Student: The target is a STAS domain-containing protein from Shewanellaceae: MAEFQNYNNYCKVTGRLARQDVVTLWPKQDTLLAAEVELMDLSALEFIDSSGIAFLFHLVEQQQQANKPLKLINPAEQLQPLIALYNLQTLFSEA

The starting nanobody is: QVQLVESGGGLVQAGDSLRLSCAASGRTSRFALMGWFRQALGKEREFVAVINWSGGSTYYTDSVKGRFTISRDNAKNTVYLQMNSLKPEDTAVYYCARGPGFPDEDTYYEEDFFYWGQGTQVTVSS

Here is the predicted structure of the unmutated complex.
Amino acid sequence: MAEFQNYNNYCKVTGRLARQDVVTLWPKQDTLLAAEVELMDLSALEFIDSSGIAFLFHLVEQQQQANKPLKLINPAEQLQPLIALYNLQTLFSEA
Amino acid sequence: QVQLVESGGGLVQAGDSLRLSCAASGRTSRFALMGWFRQALGKEREFVAVINWSGGSTYYTDSVKGRFTISRDNAKNTVYLQMNSLKPEDTAVYYCARGPGFPDEDTYYEEDFFYWGQGTQVTVSS
């Protein structure tokens, strides 16, 4: 199951984020990100599927609604086709 | 968190139509799954219909296919269930539900949903 490790203004996501993990994380979604987090680092994810991506985009949208902009950074290569398929490039910070 | 409020239920005759509405308030998400379940007296709650975040992916239990249509209006944060050609077997309390989006799935279970409305009664007399 994915862990959300908060470091000042960024959060590193580790482990796996698939359907079952999303089901476990959903009820506690408000506890995953510290108040100051502006970037979510995906470089340490071991596995993610379409359900995991939907969950991350949900978190980005929720933060935007709260006027706390959040960007995803360092998507692993397996995320690129899904980002393109869903036209979600704007949710990622570009270097 | 999310509050779900159903409306539109009532007593109707077989063959009639009803439109159920589910207004989602509080925090909303276009990346979330919205769905309808129903529970008839003395039975377990069962899946009826679901609509995904990608703006058109819908799935129905077999007994309602062709008669029921789920739709959503993201600008109003509202989900609808249009129920046509109603049968006495459709008599139940109908619950609106919300959970995380699962874009690749075509089967949904009660444990996939974390927010539930209070339910609205639909009664279809013969």

How does it sit?

Tutor: Every structure and outcome here is computed, not measured. Numbering runs sequentially along each chain. The nanobody covers a mostly helical surface. In CDR1, Phe31 rests against target Phe57 and Leu88, while Arg30 pairs with target Glu61. CDR2's Trp53 meets target Ala54 and Tyr86, and CDR3 spans target Arg19, Val23, Trp26 and Ser50.

Student: What do tyrosine in place of Ala32 and arginine in place of Phe102 do?

Tutor: The design ranks lower, with no reliable pose. Ala32 grazed target Trp26, while Phe102 lay against target Arg19, Val22 and Val23. Arginine may suit that positive, partly greasy patch poorly, but either replacement could be responsible.

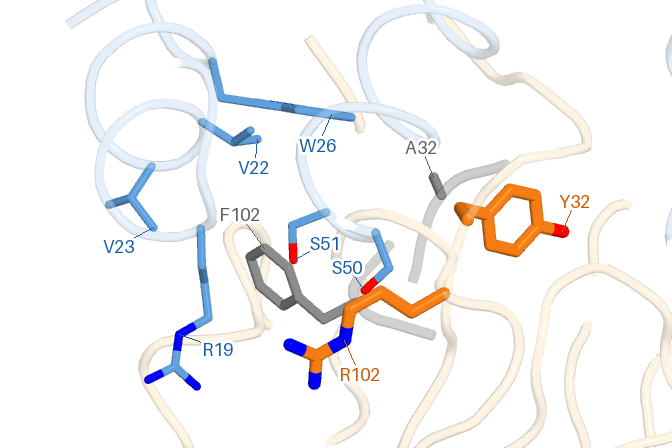
Arginine in place of Phe102 and tyrosine in place of Ala32 (old gray, new orange), with target Arg19, Val23 and Trp26 (blue). These views use one predicted model apiece and draw its polar contacts as dashes; only those that persist from model to model count as bonds in the text.

Student: And asparagine in place of Phe31, with histidine in place of Trp53?

Tutor: That ranks far lower than the start, and its placement is uncertain. Both aromatics covered hydrophobic target residues, which smaller, more polar side chains probably cover poorly.

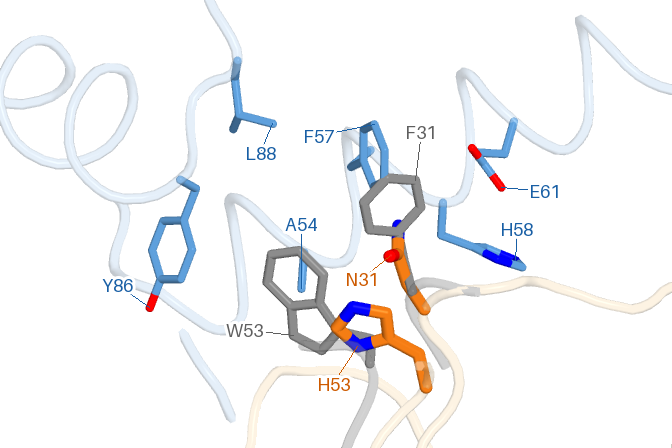
Asparagine in place of Phe31 and histidine in place of Trp53, with target Phe57, Tyr86 and Leu88.

Student: What about asparagine in place of Ser29 and alanine in place of Gly99?

Tutor: It ranks lower, so the start remains the running best. Ser29 hydrogen-bonded to target His58 and Glu61, and Gly99 brushed target Trp26. Without a dependable pose, crowding is only a guess.

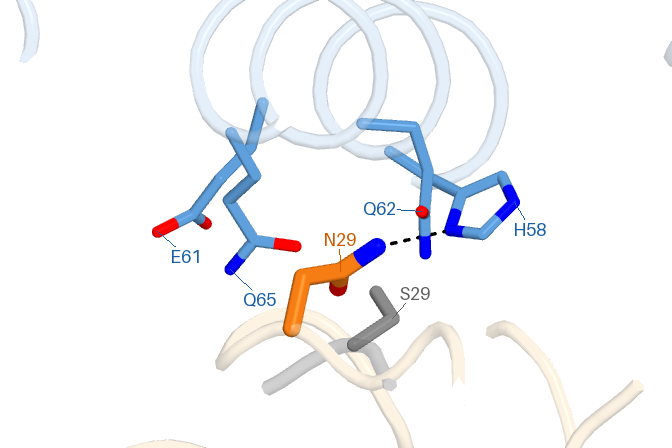
Asparagine in place of Ser29, with target His58 and Glu61.

Student: In CDR3, how do valine in place of Pro100 and tyrosine in place of Glu105 fare?

Tutor: They rank far higher and carry forward. Proline touched target Val22 and Trp26; valine meets Trp26 and His58. Tyrosine gives up glutamate's salt bridge to target Arg19 but still lies against it, adding hydrogen bonds to target Asp49 and Ser51. The pose also shifts, and binder Arg27 loses its salt bridge to target Asp30, so neither replacement gets sole credit.

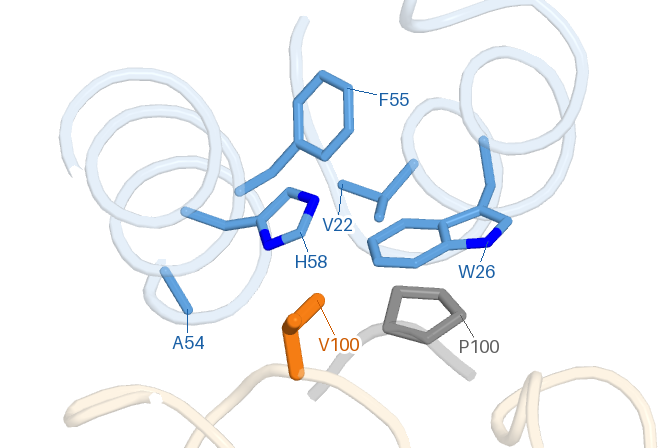
Valine in place of Pro100, with target Val22, Trp26 and His58.

Student: Then aspartate in place of Tyr105?

Tutor: This ranks lower than the running best. Aspartate makes no lasting contact, probably lacking tyrosine's reach, and target Asp49 may repel it.

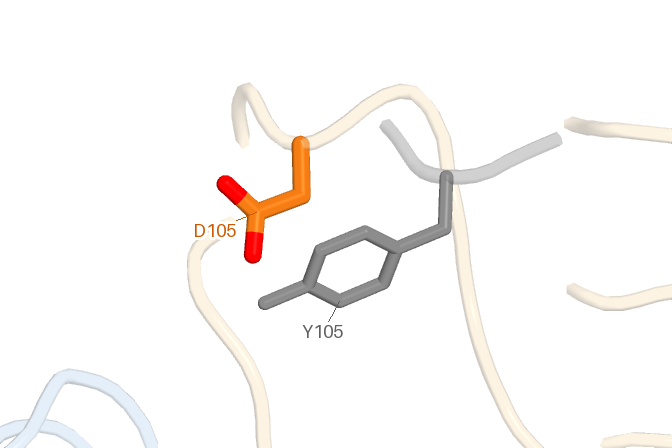
Aspartate in place of Tyr105, with the old binder laid onto the new pose.

Student: In CDR2, what about leucine in place of both Asn52 and Ser54?

Tutor: The pair ranks higher and is kept. Neither polar residue held a steady contact. Now both leucines reach target Tyr86, and Leu54 also meets target Leu88, plausibly extending the hydrophobic interface.

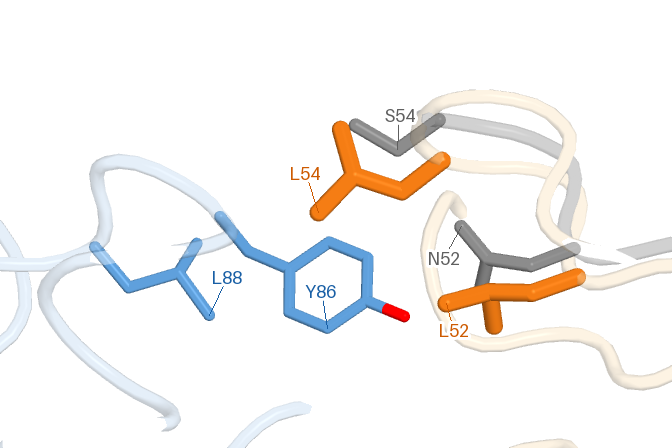
Leucine in place of Asn52 and Ser54, with target Tyr86 and Leu88.

Student: And glutamate in place of Asp112?

Tutor: It ranks higher, becoming the running best. The salt bridge from CDR3 to target Arg19 persists, and the longer side chain also lies against that arginine. The extra methylene seems to improve the fit while preserving the charge.

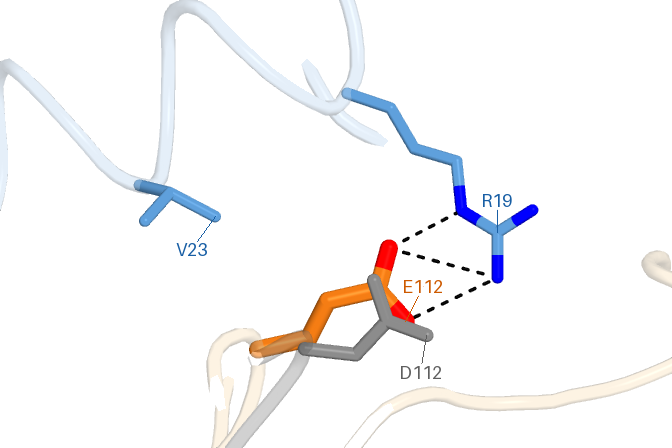
Glutamate in place of Asp112, with target Arg19 and Val23.

Student: How does phenylalanine in place of Val100 rank?

Tutor: Far lower. The ring still touches target Trp26 and His58 but loses valine's contact with target Ala54, suggesting it is too bulky to settle there.

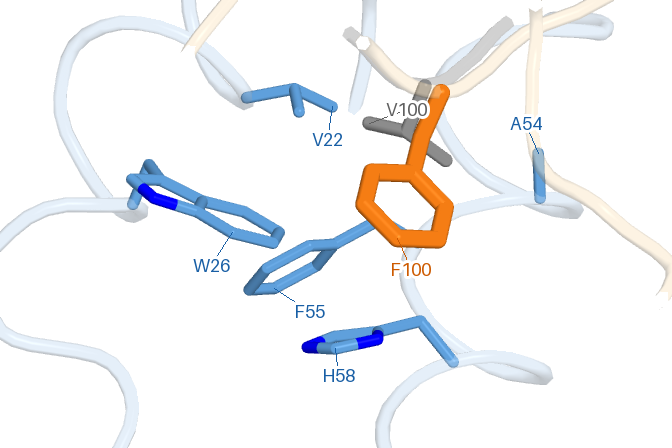
Phenylalanine in place of Val100, with target Trp26, Ala54 and His58.

Student: What follows from glycine in place of Leu52 and asparagine in place of Phe114?

Tutor: This round ranks far lower. Glycine gives up target Tyr86, while asparagine keeps target Trp26 but loses Val23. Both remove hydrophobic surface, a likely cost.

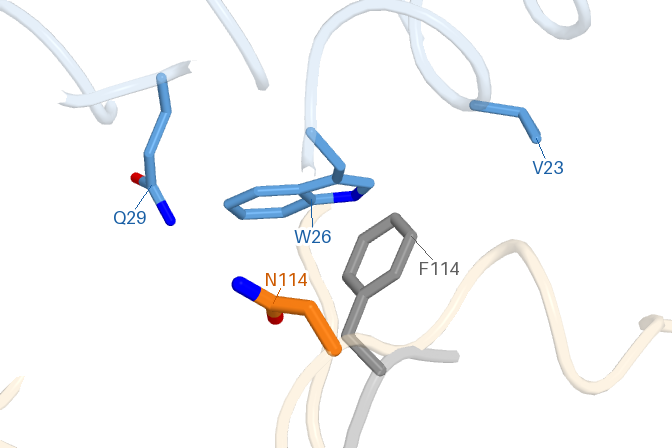
Asparagine in place of Phe114, with target Val23 and Trp26.

Student: And tyrosine in place of Phe102, with proline in place of Glu111?

Tutor: Together they rank far lower. In the running best, Phe102 sits among target Ser50, Ala54, Phe57, Leu82 and Tyr86. Tyrosine retains only Ser50 and Tyr86, perhaps because its hydroxyl suits the greasy site poorly. Proline loosens Glu111's contact with target Val23 and may also distort CDR3.

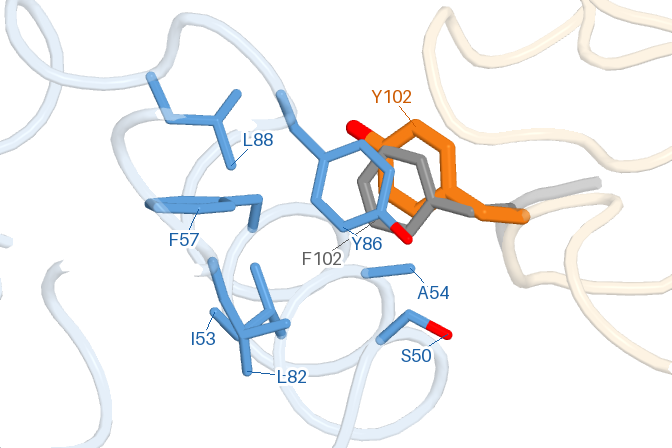
Tyrosine in place of Phe102, with target Phe57, Leu82 and Tyr86.

Student: What about threonine in place of Phe102 and lysine in place of Pro103?

Tutor: The variant ranks far lower, with no trustworthy pose. Threonine probably cannot fill the ring's space. Pro103 only skimmed target Tyr86, but may have braced the loop.

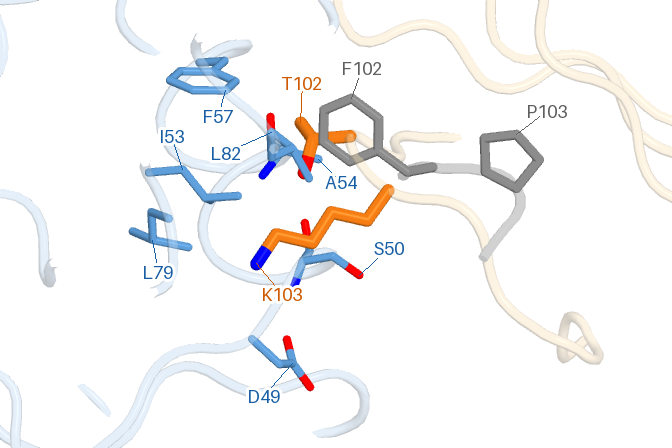
Threonine in place of Phe102 and lysine in place of Pro103, laid onto the earlier pose, with target Ser50, Phe57 and Leu82.

Student: How do phenylalanine in place of Leu52 and histidine in place of Tyr115 fare?

Tutor: They rank far lower. Phenylalanine fails to keep leucine's contact with target Tyr86, so shape may matter alongside hydrophobicity. In CDR3, histidine scarcely reaches target Trp26, where tyrosine rested.

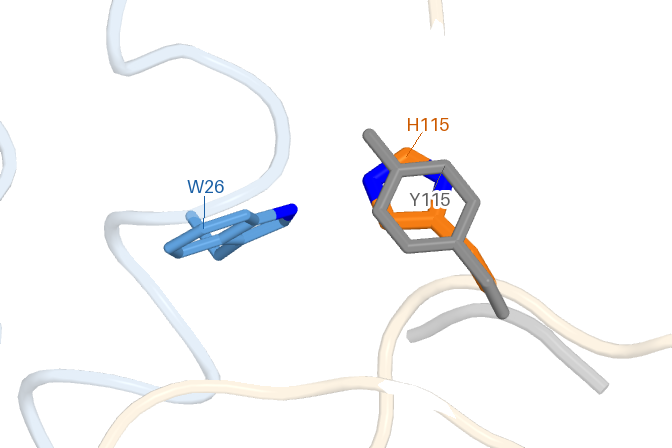
Histidine in place of Tyr115, with target Trp26.

Student: And arginine in place of Gly101, with lysine in place of Phe114?

Tutor: That ranks far lower, and the pose is unresolved. Gly101 lay just within reach of target Ala54, and Phe114 covered target Val23 and Trp26. Long, charged side chains presumably suit these nonpolar spots badly.

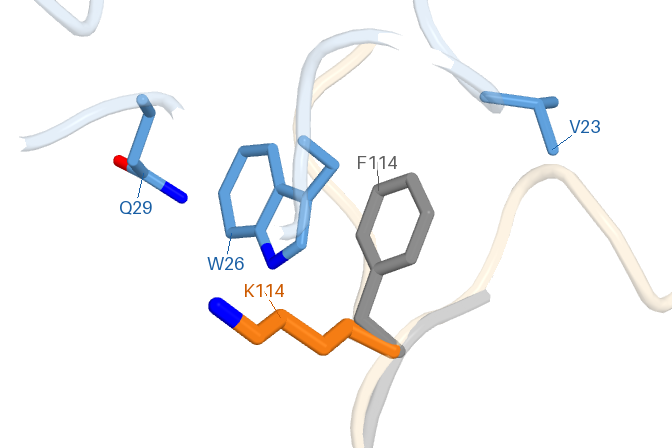
Lysine in place of Phe114, laid onto the earlier pose, with target Val23 and Trp26.

Student: What of phenylalanine in place of Ser29 and leucine in place of Val100?

Tutor: The result ranks far lower. Phenylalanine trades serine's hydrogen bond to target Glu61 for packing against His58 and Glu61. Leucine touches target Phe55 instead of Ala54, and binder Phe102 loses target Phe57 and Leu82. The added bulk may displace that ring.

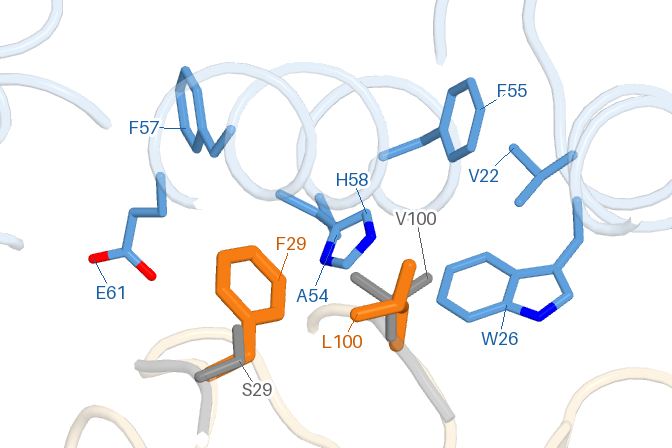
Leucine in place of Val100 and phenylalanine in place of Ser29, with target Trp26, Phe55, His58 and Glu61.

Student: And glutamate in place of the binder's Leu54, with threonine in place of its Ser57?

Tutor: This ranks lower. Leucine's packing against target Tyr86 and Leu88 disappears, as does serine's hydrogen bond to Tyr86. Neither newcomer holds a contact, and either loss could matter.

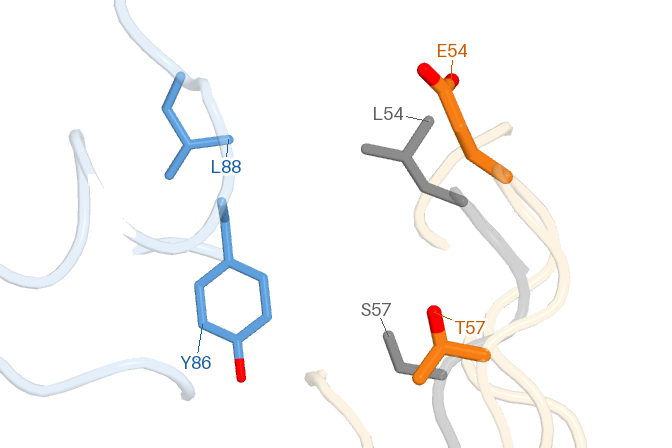
Glutamate in place of Leu54 and threonine in place of Ser57, with target Tyr86 and Leu88.

Student: What do serine in place of Tyr105 and isoleucine in place of Phe114 do?

Tutor: They rank far lower. Serine loses tyrosine's packing against target Arg19 and its hydrogen bonds to Asp49, Ser50 and Ser51. Isoleucine keeps target Trp26 but not Val23. Both may lack the rings' reach.

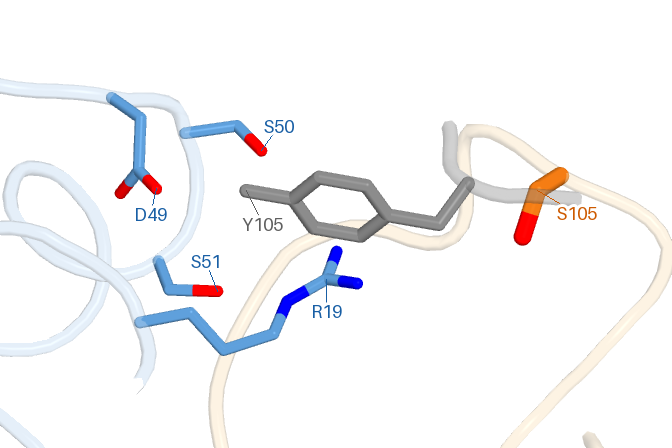
Serine in place of Tyr105, with target Arg19, Asp49, Ser50 and Ser51.

Student: Which design is best overall?

Tutor: The one carrying Leu52, Leu54, Val100, Tyr105 and Glu112. It ranks far higher than the start, with a confidently predicted interface: QVQLVESGGGLVQAGDSLRLSCAASGRTSRFALMGWFRQALGKEREFVAVILWLGGSTYYTDSVKGRFTISRDNAKNTVYLQMNSLKPEDTAVYYCARGVGFPDYDTYYEEEFFYWGQGTQVTVSS

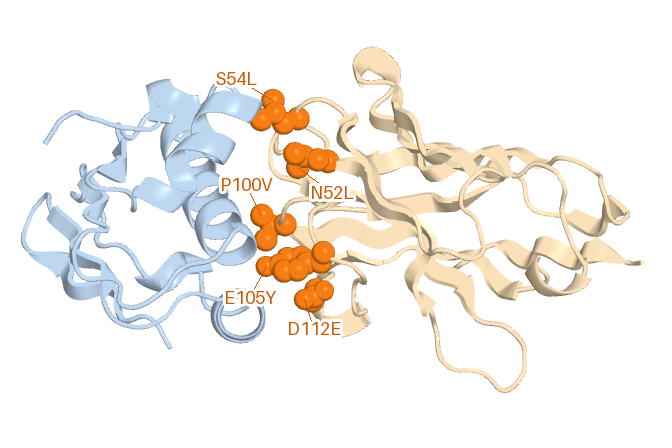
The final complex, target pale blue and binder pale orange, with side chains that differ from the start as orange spheres.

Student: So what does this target want from a binder?

Tutor: The predictions favor hydrophobic side chains of fitting size: compact Val100 by target Trp26 and Ala54, Phe102 against target Phe57 and Leu82, and leucines at 52 and 54 over target Tyr86. They favor keeping Phe31 by target Leu88, and Phe114 and Tyr115 on target Trp26. Among polar contacts, they favor Tyr105 reaching target Asp49 to Ser51, Glu112 pairing with target Arg19, and Ser29 and Arg30 holding target Glu61.

They disfavor extra bulk at 100, short polar residues at 105, and polar or charged replacements at the hydrophobic contacts. Only positions 100, 105 and 112 change alone, so the other preferences are less certain.